Engineering a nanobody against antibiotic biosynthesis monooxygenase

The target is an antibiotic biosynthesis monooxygenase from the FCB group.

Target sequence: MDQSVYWNLELHIKPEKKDTLQSLIDDMSASTKENEAGTLNYEWQVNEDMTECHIFERYTDSDALMVHLGNFQANFAERFFGILDIKRWQVYGNPNDQVKETLGSMGAQFLGRAGGFSR

Starting nanobody, numbered sequentially along its chain: QVQLQESGGGLVQAGGSLRLSCAASGRTISNYPMGWFRQAPGKEREFVAAISANGGLTKYVDSVKGRFTISRDNSKNTVYLEMNSLKPEDTAVYYCGAYNPLLPFSSLGDDADYWGQGTQVTVSS

In silico complex, binder last:
């Protein structure tokens, strides 16, 4: 059974901080790639005027996600929230109760699978 | 639900040492930033120390710097507070707490999400 947890995190870029975003993206992506075998997708997208940022994130399971959160807290959370605000966070897949509590307290919403497939 | 249980408190003479432990059950705490807090009689609970999930960052209230050390052993699902050079004003109930890992380390203070039951530390002169 697929235990993955995934979302497309929608963020607003603080206008006065937009020139600092690319270095954060580069640092977070390099650290995640080096240290987190369980983070399967980590894909940052920005619009042309640099007002919105999306991150597609997919984790092998809830334990892999909690590893990412620990690294995020230890190394990046200060910089991240200094540049970005969460606009919308909807979580898919099969999160466990720990993930639901942790992300839910920060405003994430959880949607259950209703059908479909992935190849 | 994480459940936190403090131990290691007791009565000690001024200048002495104690080691507090905070054991977690129900969930692993290895990915949570953790804190120690204390509450003296008639006072509000105050922040004492915090440690990041990986142990790489620590911070302390000024009154305990150089005397107290927070540490963690994630393989034992446990956080510690080593208290040295204890003073009568360190007398309090000590609580451990777990913070949301989405919070920046610099913002960690009195707002833990989960709390233990507390352990009494009494320092006699």
């Amino acid at each position: 059974m697929d235990q993955s947890v995934y979302w497309n995190l929608e963020l607003h870029i603080k206008p006065e901080k937009k020139d600092t975003l690319q270095s954060l993206i580069d640092d977070m992506s390099a650290s995640t790639k080096e240290n987190e075998a369980g983070t399967l997708n980590y894909e940052w997208q920005v619009n042309e005027d640099m007002t919105e940022c999306h991150i597609f994130e997919r984790y092998t399971d809830s334990d892999a996600l909690m590893v990412h959160l620990g690294n995020f807290q230890a190394n990046f959370a200060e910089r991240f929230f200094g540049i970005l605000d969460i606009k919308r966070w909807q979580v898919y897949g099969n999160p466990n109760d720990q993930v639901k509590e942790t992300l839910g307290s920060m405003g994430a919403q959880f949607l259950g699978r209703a059908g479909g497939f992935s190849r | 639900q994480v459940q936190l249980q403090e131990s290691g408190g007791g009565l000690v003479q001024a200048g002495g040492s104690l080691r507090l432990s905070c054991a977690a059950s129900g969930r692993t705490i290895s990915n949570y930033p953790m804190g120690w807090f204390r509450q003296a009689p008639g006072k509000e609970r105050e922040f004492v120390a915090a440690i990041s999930a990986n142990g790489g960052l620590t911070k302390y209230v000024d009154s305990v710097k150089g005397r107290f050390t927070i540490s963690r052993d994630n393989s034992k699902n446990t956080v510690y507070l080593e208290m040295n050079s204890l003073k009568p004003e360190d007398t309090a109930v000590y609580y451990c707490g777990a913070y949301n890992p989405l919070l920046p380390f610099s913002s960690l203070g009195d707002d833990a999400d989960y709390w233990g039951q507390g352990t009494q530390v009494t320092v006699s002169s």

All structures and binding outcomes here come from computed predictions of the interface, and none has been tested by experiment.

Trial 1 makes two edits in the nanobody's CDR3 loop, L102W and Y114W. L102 sits among the target's hydrophobic L69, F72, W89, L103 and M106, while Y114 hydrogen-bonds to target E101. Computed binding goes down sharply, and the starting sequence remains the working design. The variant cannot be placed reliably on the target. Tryptophan may be too large for the leucine's pocket, but either edit could be responsible.

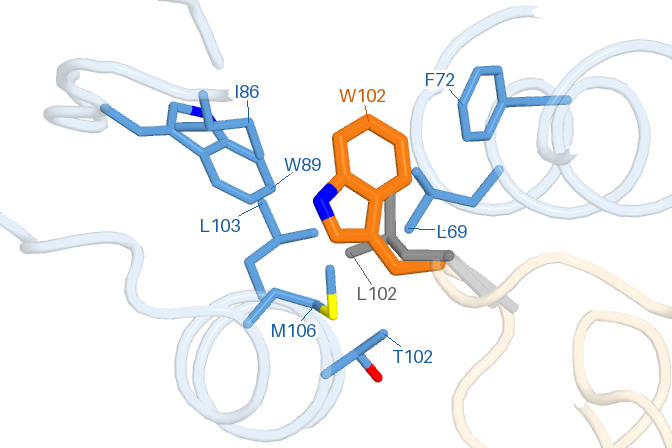
L102W is shown with the old side chain in gray, the new one in orange, and target residues including L69, F72, W89 and M106 in blue. Only one of the repeated predictions is pictured each time, with dashes for its possible hydrogen bonds; the text follows the consensus of the predictions, so the two can differ.

Trial 2 tries N100G in CDR3. The asparagine hydrogen-bonds to target S105 and the backbone of target T102, and rests against target M106. Computed binding goes down a long way, and no dependable bound arrangement emerges. Glycine has no side chain to make those bonds and may also loosen the loop. N100 stays.

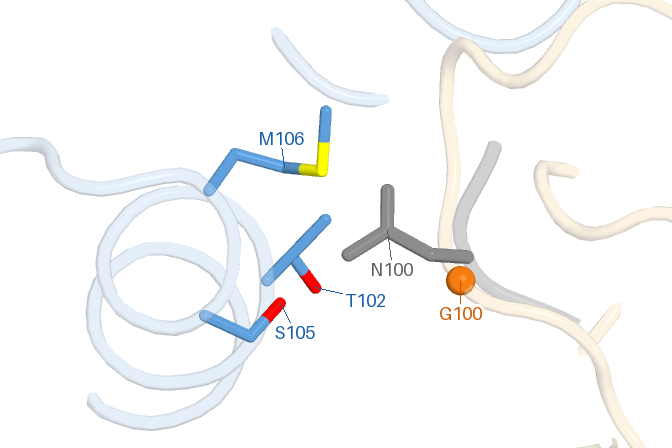
N100G is laid onto the earlier design's pose beside target T102, S105 and M106.

Trial 3 pairs R27Y in CDR1 with S52A in CDR2. R27 lies against target Q98, and S52 only grazes target Q73. Computed binding goes up greatly, so both edits enter the working design. Y27 contacts target Q98 and E101, hydrogen-bonding to E101 and the Q98 backbone, while A52 still just brushes Q73. The new bonds offer a plausible explanation, although this trial cannot divide the credit between the edits.

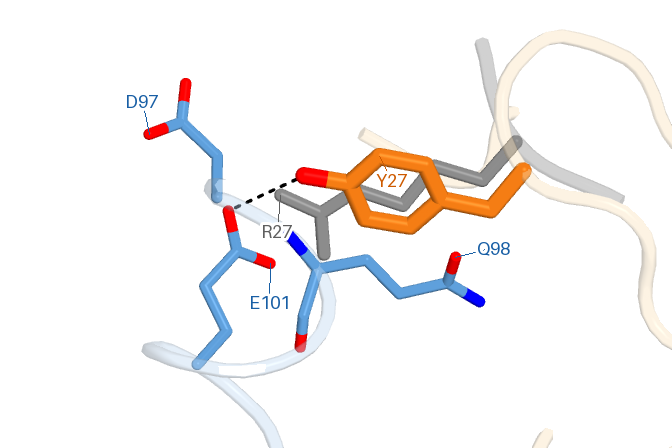
R27Y appears with target D97, Q98 and E101.

Trial 4 changes neighboring CDR3 residues with F105T and S106Y. F105 has only glancing contact with target Q73 and E78, whereas S106 hydrogen-bonds to E78. Computed binding goes down steeply, and the pair is discarded. The variant's placement is too uncertain to assign contacts. Tyrosine may not fit where serine bonds to the glutamate, or threonine may alter the loop's shape.

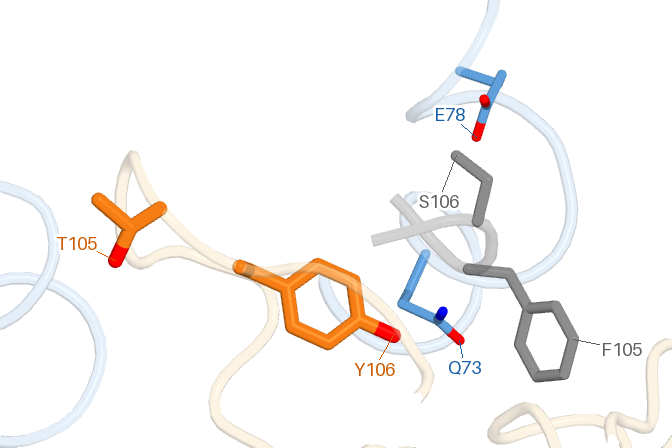
S106Y and F105T are overlaid on the earlier design's pose near target Q73 and E78.

Trial 5 combines N31S in CDR1 with L57K in CDR2. N31 touches target M66 and G70, and L57 has no lasting contact with the target. Computed binding goes up, and both edits are carried forward. S31 stays against M66 and adds a hydrogen bond to its backbone, while K57 finds no regular partner. A short hydroxyl side chain may suit this close approach to a target helix, though an indirect contribution from the lysine remains possible.

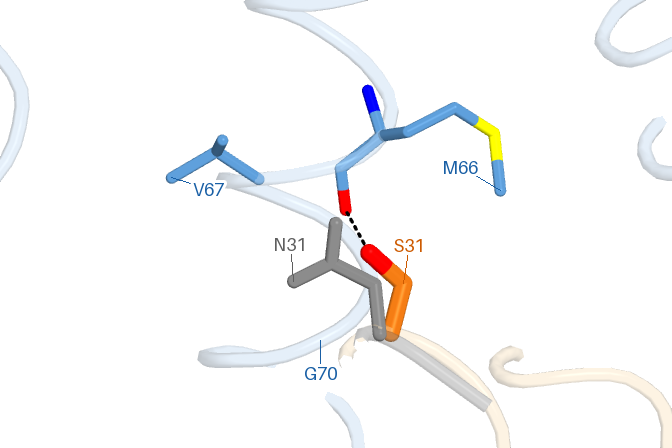
N31S is shown beside target M66, V67 and G70.

Trial 6 makes Y27R and L102F. In the working design's current model, Y27 rests on target Q98, and L102 contacts target L69, F72, W89 and M106. Computed binding goes down markedly, so neither edit is kept. Both new residues retain those partners. Elsewhere, binder Y32 gains packing against Q98, and binder A53 loses a backbone hydrogen bond to target Q73. The larger, stiffer phenylalanine might shift the nanobody's seating, but its effect is mixed with that of arginine.

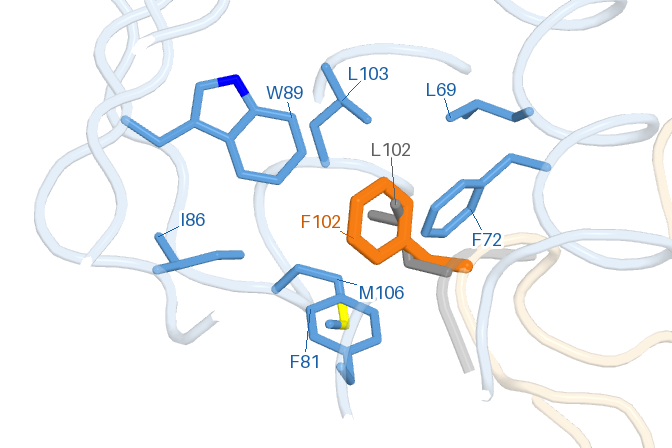
L102F is drawn among target residues including L69, F72, W89 and M106.

Trial 7 joins P33N in CDR1 to L102I. P33 lies against target Q73, and L102 occupies the pocket lined by target L69, F72, W89 and M106. Computed binding goes down heavily, leaving the working design unchanged. N33 still touches Q73, while I102 trades F72 for target F81 and T102. A backbone hydrogen bond to Q73 is gained by binder P101 and lost by binder A53, and binder N54 leaves target A74. Isoleucine's branching near the backbone may fit the pocket less well, and losing proline may relax CDR1.

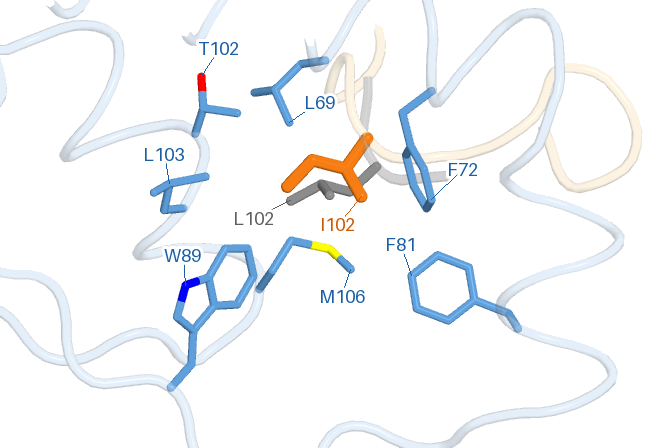
L102I appears with target residues including L69, F72, F81, W89 and T102.

Trial 8 tests Y27H with N100T. Y27 contacts target Q98, while N100 touches target M106 and bonds to the target's S105 and T102 backbone. Computed binding goes down by a wide margin, and both edits are dropped. H27 keeps Q98 and hydrogen-bonds to target E101, but T100 has no persistent contact. Binder S31 and Y32 lose their hydrogen bonds to the target, while binder T28, A52 and N54 pick up new contacts. Loss of the asparagine's bonds is a likely cause, consistent with N100G, although histidine may contribute.

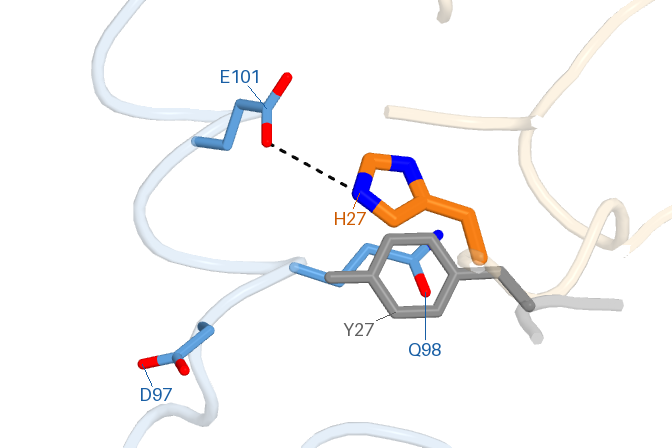
Y27H is shown near target D97, Q98 and E101.

Trial 9 makes the single edit F105L, at a CDR3 residue that skims target Q73 and E78. Computed binding goes up, and L105 joins the working design. Leucine touches the same residues just as lightly, so the contacts do not explain the gain.

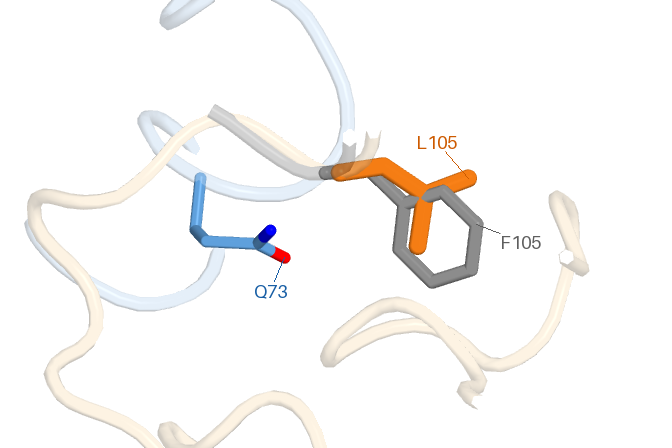
F105L is drawn beside target Q73.

Trial 10 brings together N54A in CDR2 and P104Y in CDR3. N54 rests on target A74, and P104 on target A77 and E78. Computed binding goes down sharply, and the edits are set aside. A54 hardly reaches A74, Y104 keeps the proline's partners, and binder Y32 gains a hydrogen bond to target T102. The cost may come from thinner packing in CDR2, from losing proline's restraint on CDR3, or from both.

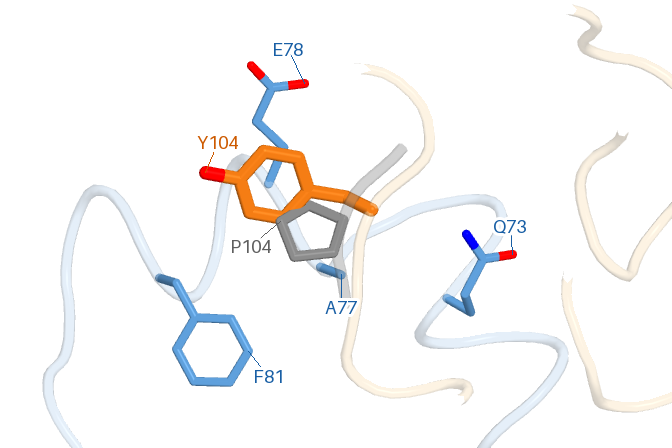
P104Y appears with target Q73, A77, E78 and F81.

Trial 11 introduces A52T, where the CDR2 alanine now sits against target A74. Computed binding goes down, so alanine stays. Threonine also contacts A74, leaving no change of partner to explain the result. There may simply be little room for a branched side chain so near the helix.

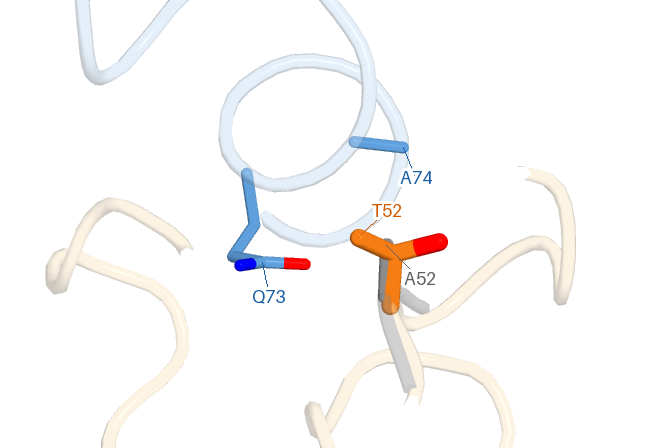
A52T is shown with target Q73 and A74.

Trial 12 combines S31F and A52N. S31 touches target M66 and hydrogen-bonds to its backbone, and A52 contacts target A74. With this pair computed binding goes down, and neither edit is adopted. F31 lies against target M66 and V67 but lacks the hydrogen bond. N52 bonds to the A74 backbone, while binder A53 loses contact with target G70. Both positions may prefer small residues, which would agree with the earlier trials there.

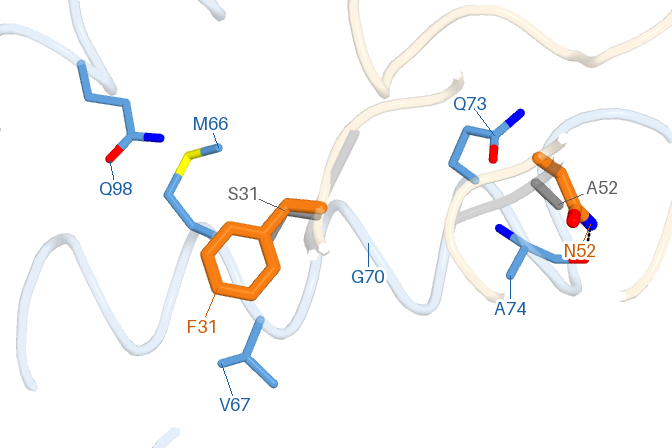
S31F and A52N are drawn with target residues including M66, V67, G70 and A74.

Trial 13 makes K57E and Y114V. K57 has no stable partner on the target, while Y114 hydrogen-bonds to target E101. Computed binding goes down, and the working design stands. Neither new residue holds a target contact. The lost tyrosine bond is the simplest explanation, although adding negative charge to a nanobody that faces target glutamates could also matter.

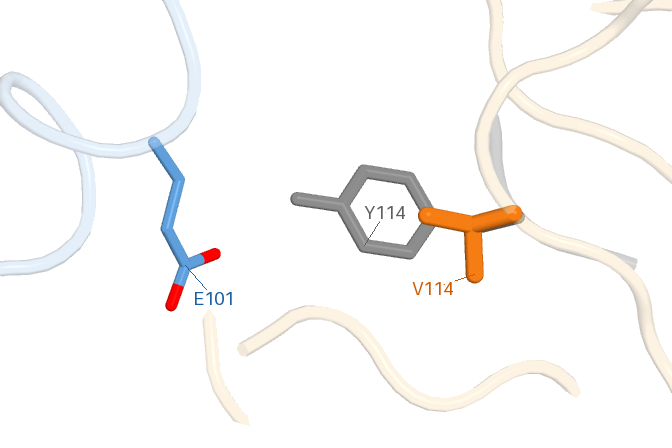
Y114V appears beside target E101.

Trial 14 tests Y27R alone. Here Y27 lies against target Q98 and E101 and hydrogen-bonds to the latter. Computed binding holds roughly steady, and the working design keeps tyrosine. Arginine retains the Q98 contact and forms a salt bridge with E101, which probably substitutes for the tyrosine's bond. In hindsight, this points toward L102F for the loss in trial 6 and suggests that S52A mattered in trial 3, although the surrounding sequence has since changed.

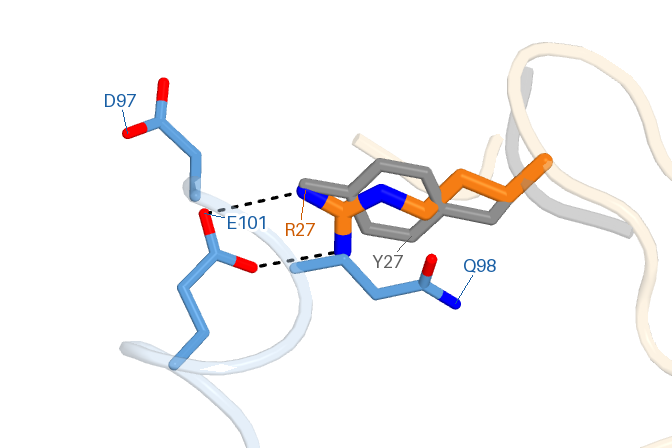
Y27R is shown with target D97, Q98 and E101.

Trial 15 tries Y27F, on the same tyrosine that contacts target Q98 and bonds to target E101. Computed binding goes down, so Y27 remains. Phenylalanine only brushes Q98 and no longer engages E101. Since the two side chains differ by just a hydroxyl, a polar group that reaches the glutamate appears more useful here than the ring alone.

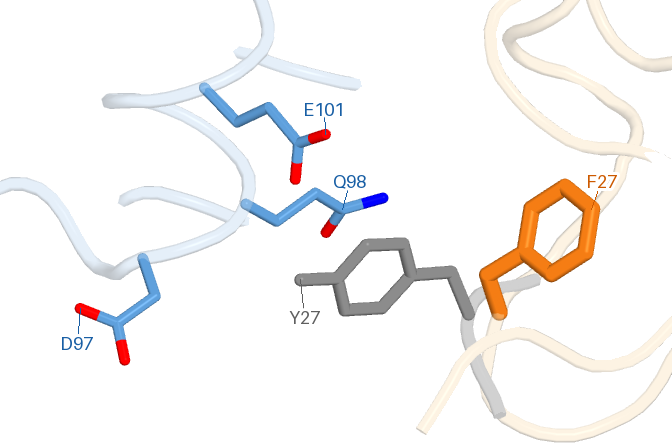
Y27F is drawn near target D97, Q98 and E101.

The best design overall carries R27Y, N31S, S52A, L57K and F105L. Its computed binding is far above that of the starting nanobody, and its interface is predicted with confidence.

Final sequence: QVQLQESGGGLVQAGGSLRLSCAASGYTISSYPMGWFRQAPGKEREFVAAIAANGGKTKYVDSVKGRFTISRDNSKNTVYLEMNSLKPEDTAVYYCGAYNPLLPLSSLGDDADYWGQGTQVTVSS

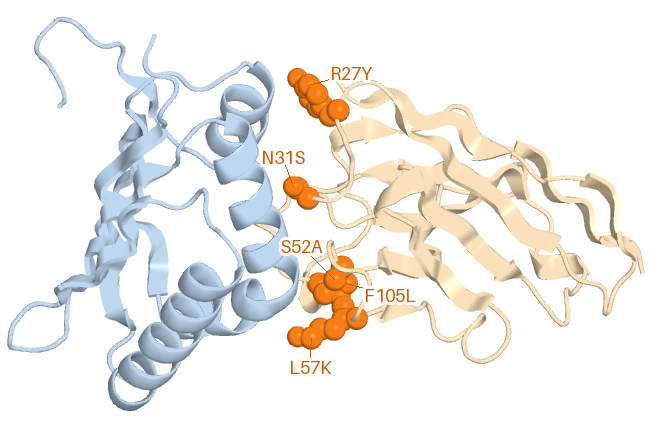
The whole final complex shows the target in pale blue and the nanobody in pale orange, with side chains that differ from the start as orange spheres.

On this mostly helical target surface, the predictions favor an interface built around CDR3. Binder L102 fills a hydrophobic pocket at target F72, W89 and M106, flanked by binder P101 and L103, and every variant with an aromatic residue or isoleucine in its place fares much worse, though always alongside another edit. Binder N100 supplies an amide for target S105 and the target T102 backbone. Hydrogen-bond donors face the target's glutamates, with binder S106 at E78, and binder Y114 and either tyrosine or arginine at position 27 at E101.

The predictions also favor small residues close to the target helices, namely serine at binder position 31 and alanine at 52, and they prefer leucine to phenylalanine at 105 for reasons the contacts leave open. They argue against removing the polar groups at binder positions 27 and 100 or enlarging residue 52. More tentatively, since the evidence comes from paired edits, they discourage bulky residues at 31 and 106 and the replacement of binder P33, N54, P104 or Y114.